Shaping a nanobody for a STAS/SEC14 domain-containing protein

A protein surface that mixes charged and oily side chains poses a chemical problem: a binder must cover the oily parts without stripping water from charges it cannot pair. The surface here belongs to a STAS/SEC14 domain-containing protein from Labilibaculum, and the binder is a nanobody.

Target sequence: MNVELIGRIDFKEMSAYCEKISKDNNLPGSLRILEDATLAVFDFDIDKVDQINQIMVSRIAGNRIIIHALLRTEPISTAYGMISEMANTDPRYNAKVFSTWQIAMDWLQSR

Starting nanobody: QVQLQESGGGLVQAGGSLRLSCAASGNTFSRYTYGWYRQAPGKEREFVAAILSDGRTGYADSVKGRFTISRDNAKNTVYLQMNSLKPEDTAVYYCASLNLVYWGQGTQVTVSS

Structure prediction before any mutation:
């Protein structure tokens, strides 16, 4: 599954996206996401990343496993991704930050 | 406004260690997330490490196990302990307040083989 985030992404938009990939019953139980946010700016306080993660993990449908590759090239957006990678304690959600498309794809395919 | 001042850069032999400091001015240091970034000549600025207000940390894969970010809220200071340095770690290192999107001026780290 490939996702592209473009422009200013506020807290409501990011929350709605995270809720959808967690809850949508039309998505597979083993969900692999390449999220390209190289053209995005996150327009919410970085301390809110924990709330985004809680929305993700509290709403995971059934025993869905989410493998989430976060593609980032801008330094500040990279920090948002790293906080998301480190904030999670739920084994059903696995996030990792990458700076190149090919390394992100290789990681997703190895999972 | 927050001002950030890096220090502790210099020349070190490969395998050596350096400790970078980032002194933050301002009244709400303990509430903010801070990060270290680096930029080598001719390359893009890259993320190195971040530390949240609650003390949790994150690292780029290239530095995991070698670098440690920490903070001292009593001194309004963020640290980057860099061990097992490699020539590839040569760069200007920047401190940033990620909540306010402020950058320091940078400190040069040079690792000779």
């Amino acid at each position: 599954m490939n996702v592209e985030l473009i422009g200013r992404i506020d807290f409501k938009e990011m929350s709605a996206y995270c809720e959808k990939i967690s809850k949508d019953n039309n998505l597979p139980g083993s969900l692999r996401i390449l999220e390209d946010a190289t053209l995005a700016v996150f327009d919410f306080d970085i301390d809110k990343v924990d709330q985004i993660n809680q929305i993700m993990v509290s709403r995971i449908a059934g025993n869905r496993i989410i493998i989430h590759a976060l593609l980032r090239t801008e330094p500040i957006s990279t920090a948002y991704g790293m906080i998301s990678e480190m904030a999670n304690t739920d084994p059903r959600y696995n996030a990792k930050v990458f700076s190149t498309w090919q390394i992100a794809m290789d990681w997703l395919q190895s999972r | 406004q927050v001002q950030l001042q890096e220090s502790g850069g210099g020349l070190v032999q490969a395998g050596g260690s350096l400790r970078l400091s980032c002194a933050a001015s301002g009244n709400t240091f303990s509430r903010y997330t801070y990060g270290w970034y680096r930029q080598a000549p001719g390359k893009e600025r890259e993320f190195v490490a971040a530390i949240l207000s609650d003390g949790r940390t994150g690292y780029a894969d290239s530095v995991k196990g070698r670098f440690t970010i920490s903070r001292d809220n009593a001194k309004n200071t963020v640290y980057l302990q860099m061990n097992s340095l490699k020539p590839e770690d040569t760069a200007v290192y920047y401190c940033a307040s990620l909540n306010l999107v402020y950058w320091g001026q940078g400190t040069q780290v040079t690792v000779s083989s």

All structures and outcomes here are computed, not measured. Numbering runs sequentially along each chain, not by an antibody scheme. Substitutions are always in the binder, and each design is compared with the current lead. At first that is the starting nanobody, which has no reliably modelled position on the target.

Which direction does predicted binding move with L52I/N99W?

Result: Downward. The substitutions move a branch point in CDR2 and put a large ring in CDR3. Neither version docks reliably, so contacts cannot explain the drop.

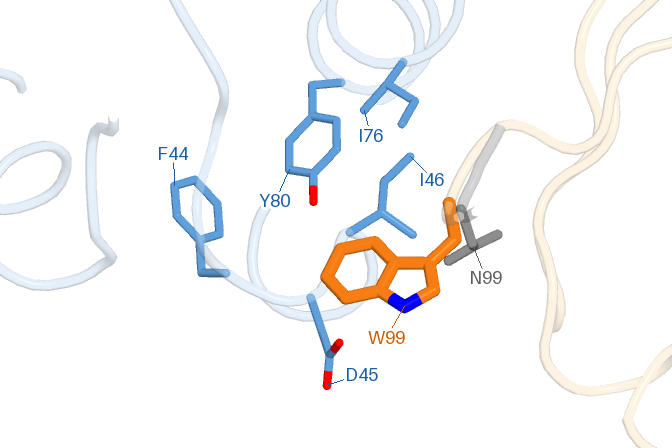
N99W near target F44, D45 and I46, with the old binder laid onto the new pose; close-ups show old side chains gray, new ones orange and target residues blue. Throughout, dashed lines are the polar contacts of just the one model drawn; the text follows the consensus of the predictions, so the two can differ.

Could T57A/N99K weaken the interaction with the target?

Result: Unlikely; it is predicted to stay similar. Removing a CDR2 hydroxyl and adding a positive charge to CDR3 leaves the placement uncertain.

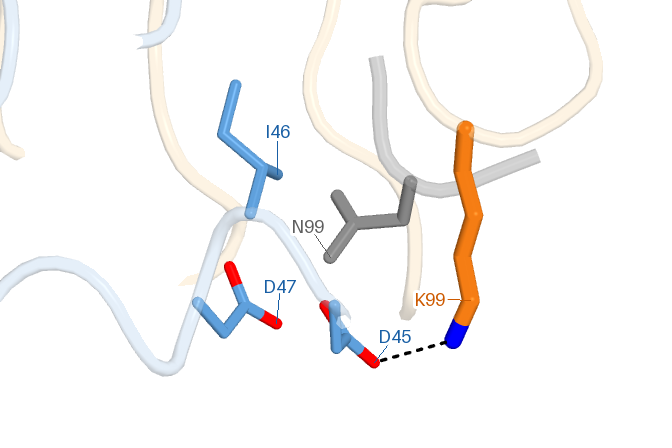
N99K with target D45, I46 and D47.

Does T28D/T33V/L98D/N99D damage binding?

Result: It does; predicted binding suffers. CDR1 and CDR3 gain negative charge, which might repel acidic target residues, but no dependable pose supports that inference.

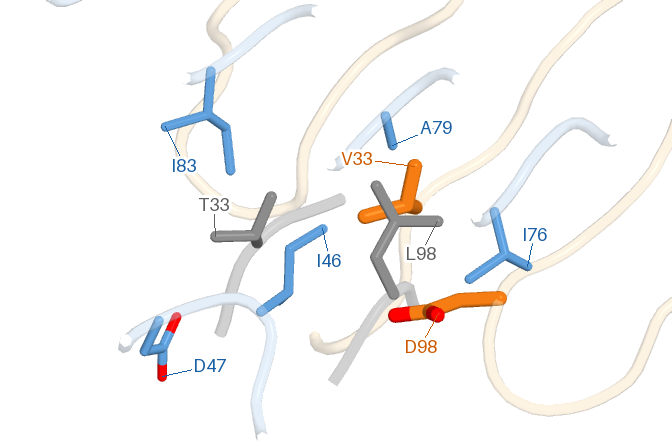
L98D and T33V with target I46, D47, I76 and I83.

Does R31G/L98K make this a better binder?

Result: No, it is predicted to be a worse one. CDR1 loses a positive charge and CDR3 gains one in place of a leucine. No trustworthy contacts emerge.

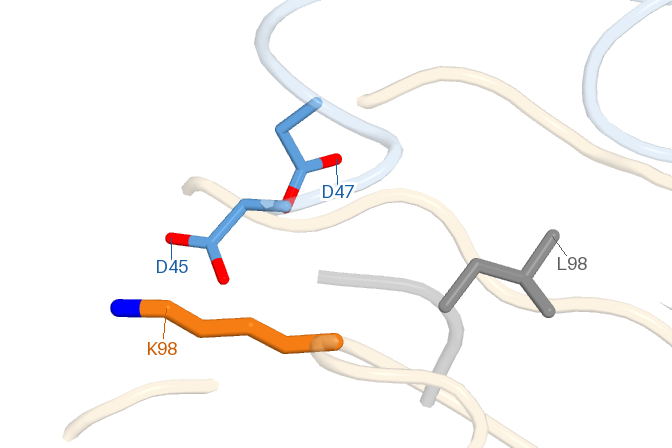
L98K near target D45 and D47, with the old binder laid onto the new pose.

If R56W/Y59W were made, would binding suffer?

Result: Yes, according to the prediction. Two tryptophans give CDR2 ample surface to bury, yet the nanobody still finds no definite seat.

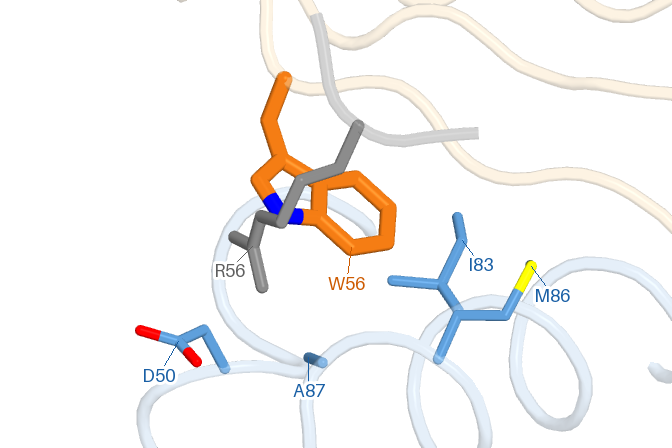
R56W with target D50, I83, M86 and A87.

Which way does R56F/T57W move binding?

Result: Downward in the model. This aromatic pair in CDR2 also leaves the docking unresolved and the cause unclear.

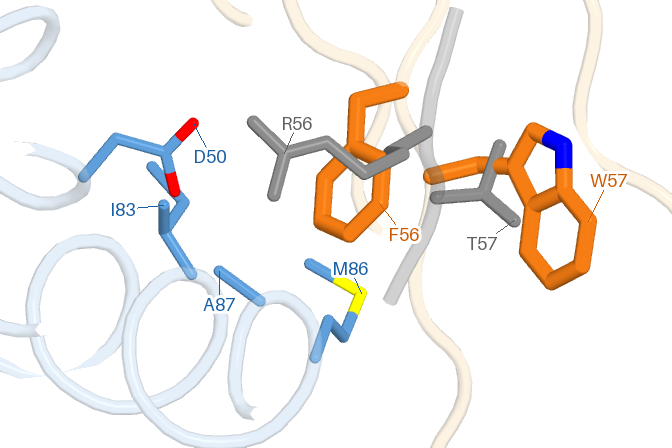
R56F and T57W with target D50, I83, M86 and A87.

Could R31K/R56Y/Y59L/L98I weaken the interaction?

Result: Yes, weakening is predicted. The substitutions span all three loops, and without a credible pose none can be singled out.

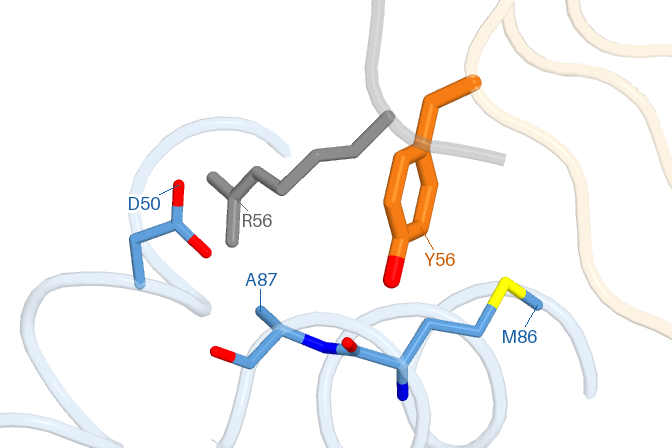
R56Y with target D50, M86 and A87.

Is R56T/N99I damaging to binding?

Result: It is; computed binding falls. Both new side chains, in CDR2 and CDR3, branch close to the backbone, but what they touch is uncertain.

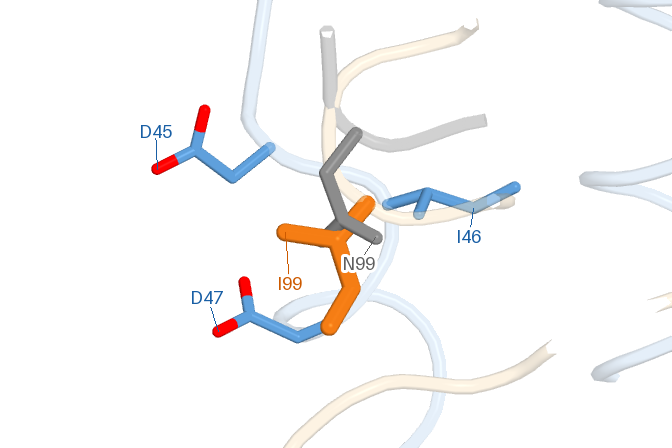
N99I with target D45, I46 and D47.

Does R56S/T57Y improve the binder?

Result: No, it is predicted to be worse, again with no settled placement. Removing the arginine at CDR2 position 56 does not appear sufficient in itself. The starting nanobody remains the current lead.

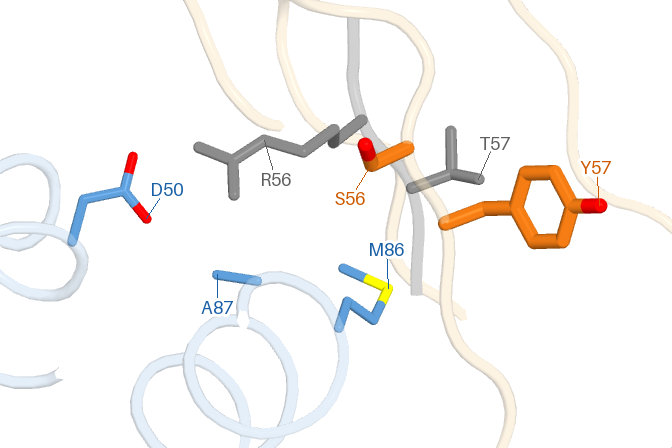
R56S and T57Y with target D50, M86 and A87.

If T33S/L52I/R56L/T57A were made, would binding suffer?

Result: No, predicted binding actually improves, and this becomes the current lead. A well-defined pose now appears. In CDR1, binder S33 hydrogen bonds to target D47. In CDR2, I52 nestles against target I46, D47 and I83, L56 rests on target A87, and A57 grazes target I83 and M86.

A plausible reading is that nonpolar side chains of moderate size suit this oily helical surface, while the serine supplies a polar partner for the aspartate. The four substitutions arrive together, so they share the credit.

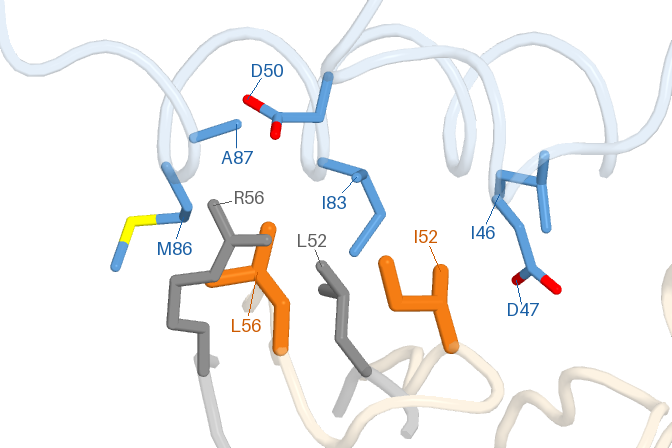
L52I and R56L with target I46, D47, I83, M86 and A87.

Where does binding go with S53R/L98I?

Result: Nowhere; the prediction stays about flat. In CDR2, binder S53 already hydrogen bonds to target D47, including through the backbone. R53 keeps the backbone bond, lies against D47 and forms salt bridges with target D45 and D47. In CDR3, L98 only brushes target I46, I76 and A79, whereas I98 packs against I46.

Meanwhile, framework Y37 loses its hydrogen bond to the backbone of target P75. Gains and losses may cancel, particularly as exposed salt bridges compete with water. Neither substitution is carried forward from this design.

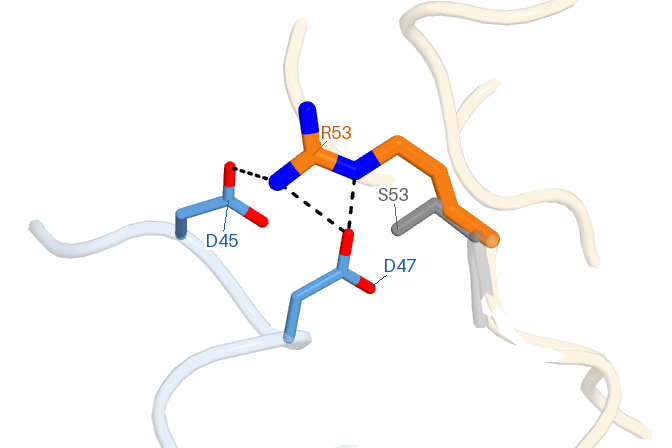
S53R with target D45 and D47.

Could S53R/N99W weaken the interaction?

Result: Unlikely; it is predicted to strengthen it greatly, and both substitutions enter the current lead. R53 again trades serine's side-chain hydrogen bond for salt bridges to target D45 and D47. In CDR3, N99 only skims target D45, but W99 spreads across the target loop at D43, F44 and D45 and hydrogen bonds to D43. Tryptophan offers both a broad face and an NH donor, which may be why it suits this loop.

Elsewhere, binder F47, L56 and L98 gain packing with target P75, M86 and I76, respectively. Binder Y37 loses its bond to P75, and binder D61 loses both a salt bridge to target K96 and an unfavorable approach to target E85.

Since S53R/L98I changes little, W99 probably matters most, although it is not tested alone. L52I/N99W fares poorly in the starting nanobody, so the tryptophan seems to need support from the other substitutions.

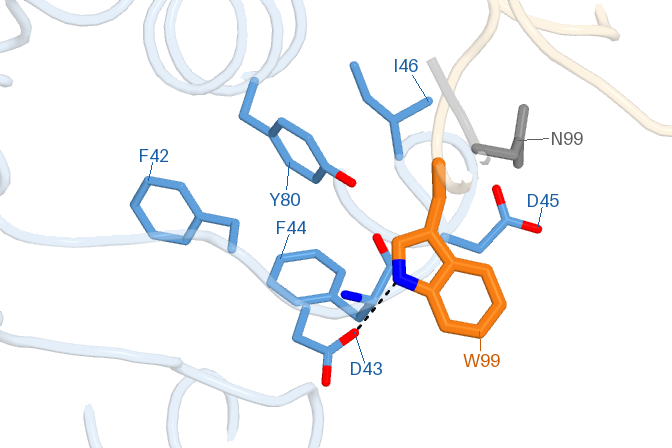
N99W with target D43, F44, D45 and I46.

Does A50S/G58S harm binding?

Result: It does; predicted binding suffers badly, and the pose becomes unreliable. In the current lead's CDR2, A50 sits against target I83, and G58 lightly touches target M82, I83 and M86. The serines probably crowd this oily surface with hydroxyls that find no partner.

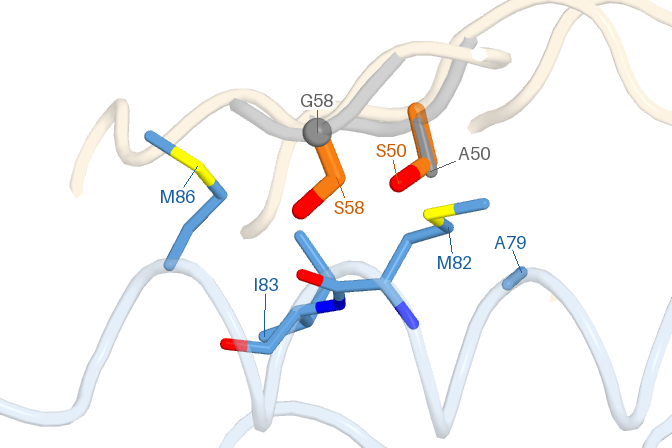
A50S and G58S laid onto the earlier pose, with target A79, M82, I83 and M86.

Does S33P/I52K/L56H/A57T make a better binder?

Result: No, a far worse one in the model, with no dependable docking. Proline cannot replace the hydrogen bond from binder S33 to target D47. Lysine brings a charge to where I52 meets target I46 and I83, while histidine and threonine add polarity where L56 and A57 meet the helix around target M86. Any of these could be responsible.

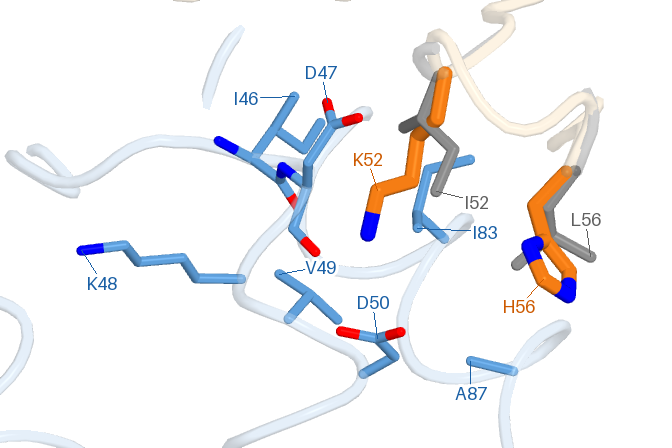
I52K and L56H laid onto the earlier pose, with target I46, D47, I83 and A87.

If R53H/Y59V were made, would binding suffer?

Result: Yes, predicted binding suffers severely. Binder H53 still touches and hydrogen bonds to target D47, but arginine's salt bridges to D45 and D47 and the backbone bond are gone. V59 grazes target M82 just as Y59 does. Binder F47 leaves target P75, and binder D61 returns toward target E85 and K96.

Histidine is shorter and mostly neutral, so lost charge pairing is a likely cause, suggesting that R53 matters alongside W99. A contribution from Y59V cannot be excluded.

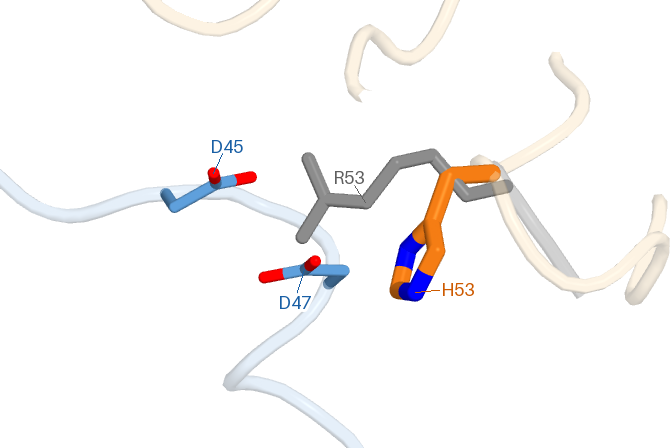
R53H with target D45 and D47.

Which direction does binding move with A50L/L56I?

Result: Sharply downward in the prediction, and the placement turns uncertain. Leucine may be too bulky where binder A50 meets target I83, and isoleucine may fit target M86 and A87 less well than L56 does. Both CDR2 positions stay nonpolar, so shape is the likelier problem. The current lead is unchanged.

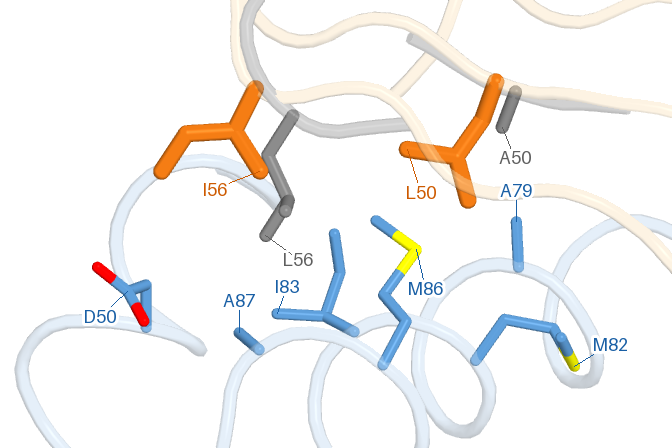
A50L and L56I laid onto the earlier pose, with target M82, I83, M86 and A87.

Could L98S/L100P weaken the interaction?

Result: Unlikely; it is predicted to strengthen it, and both substitutions are kept. Binder L98 packs against target I46 and I76, while the smaller S98 retains only I46. Neither L100 nor P100 makes a lasting target contact. The contacts do not explain the gain, though proline might stiffen CDR3 next to W99.

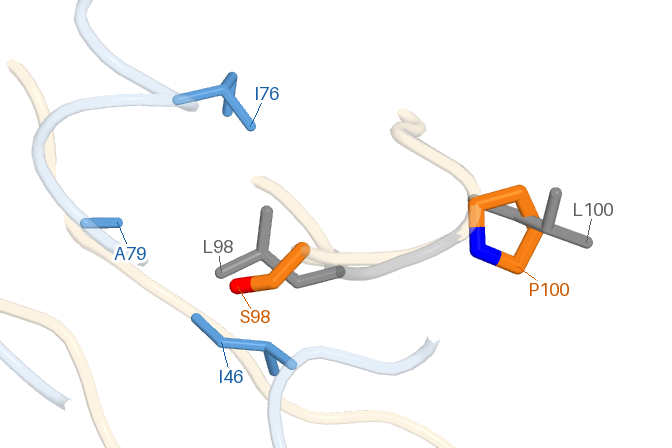
L98S and L100P with target I46, I76 and A79.

This last design is the best overall, with a confidently modelled interface and far better predicted binding than the start. It carries T33S/L52I/S53R/R56L/T57A/L98S/N99W/L100P.

Final nanobody: QVQLQESGGGLVQAGGSLRLSCAASGNTFSRYSYGWYRQAPGKEREFVAAIIRDGLAGYADSVKGRFTISRDNAKNTVYLQMNSLKPEDTAVYYCASSWPVYWGQGTQVTVSS

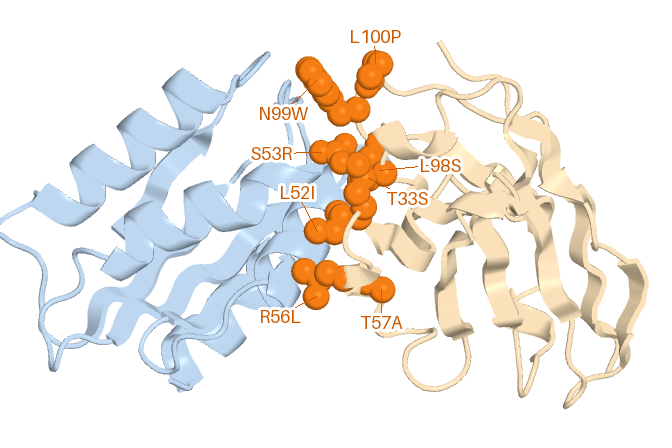
The final complex, with the target pale blue, the binder pale orange and side chains that differ from the start as orange spheres.

For the target's acidic stretch, the predictions favor a small hydrogen-bonding side chain at binder position 33 facing D47, an arginine at 53 pairing with D45 and D47, and a tryptophan at 99 covering D43 through D45.

For the target's helical surface, they favor closely fitted nonpolar groups: binder A50 on I83, I52 on I46 and I83, and L56 on M86 and A87. Serine suffices at binder position 98, against target I46. Binder Y37, R45, F47, V101 and W103, none of them varied here, complete the interface along target P75, I76, T78, A79 and M82.

The predictions disfavor designs that enlarge binder positions 50 or 58, put charged or polar groups against the oily helix, or give up the arginine at 53 once W99 is present. Because substitutions are always tested in combination, these preferences apply most safely to the set as a whole.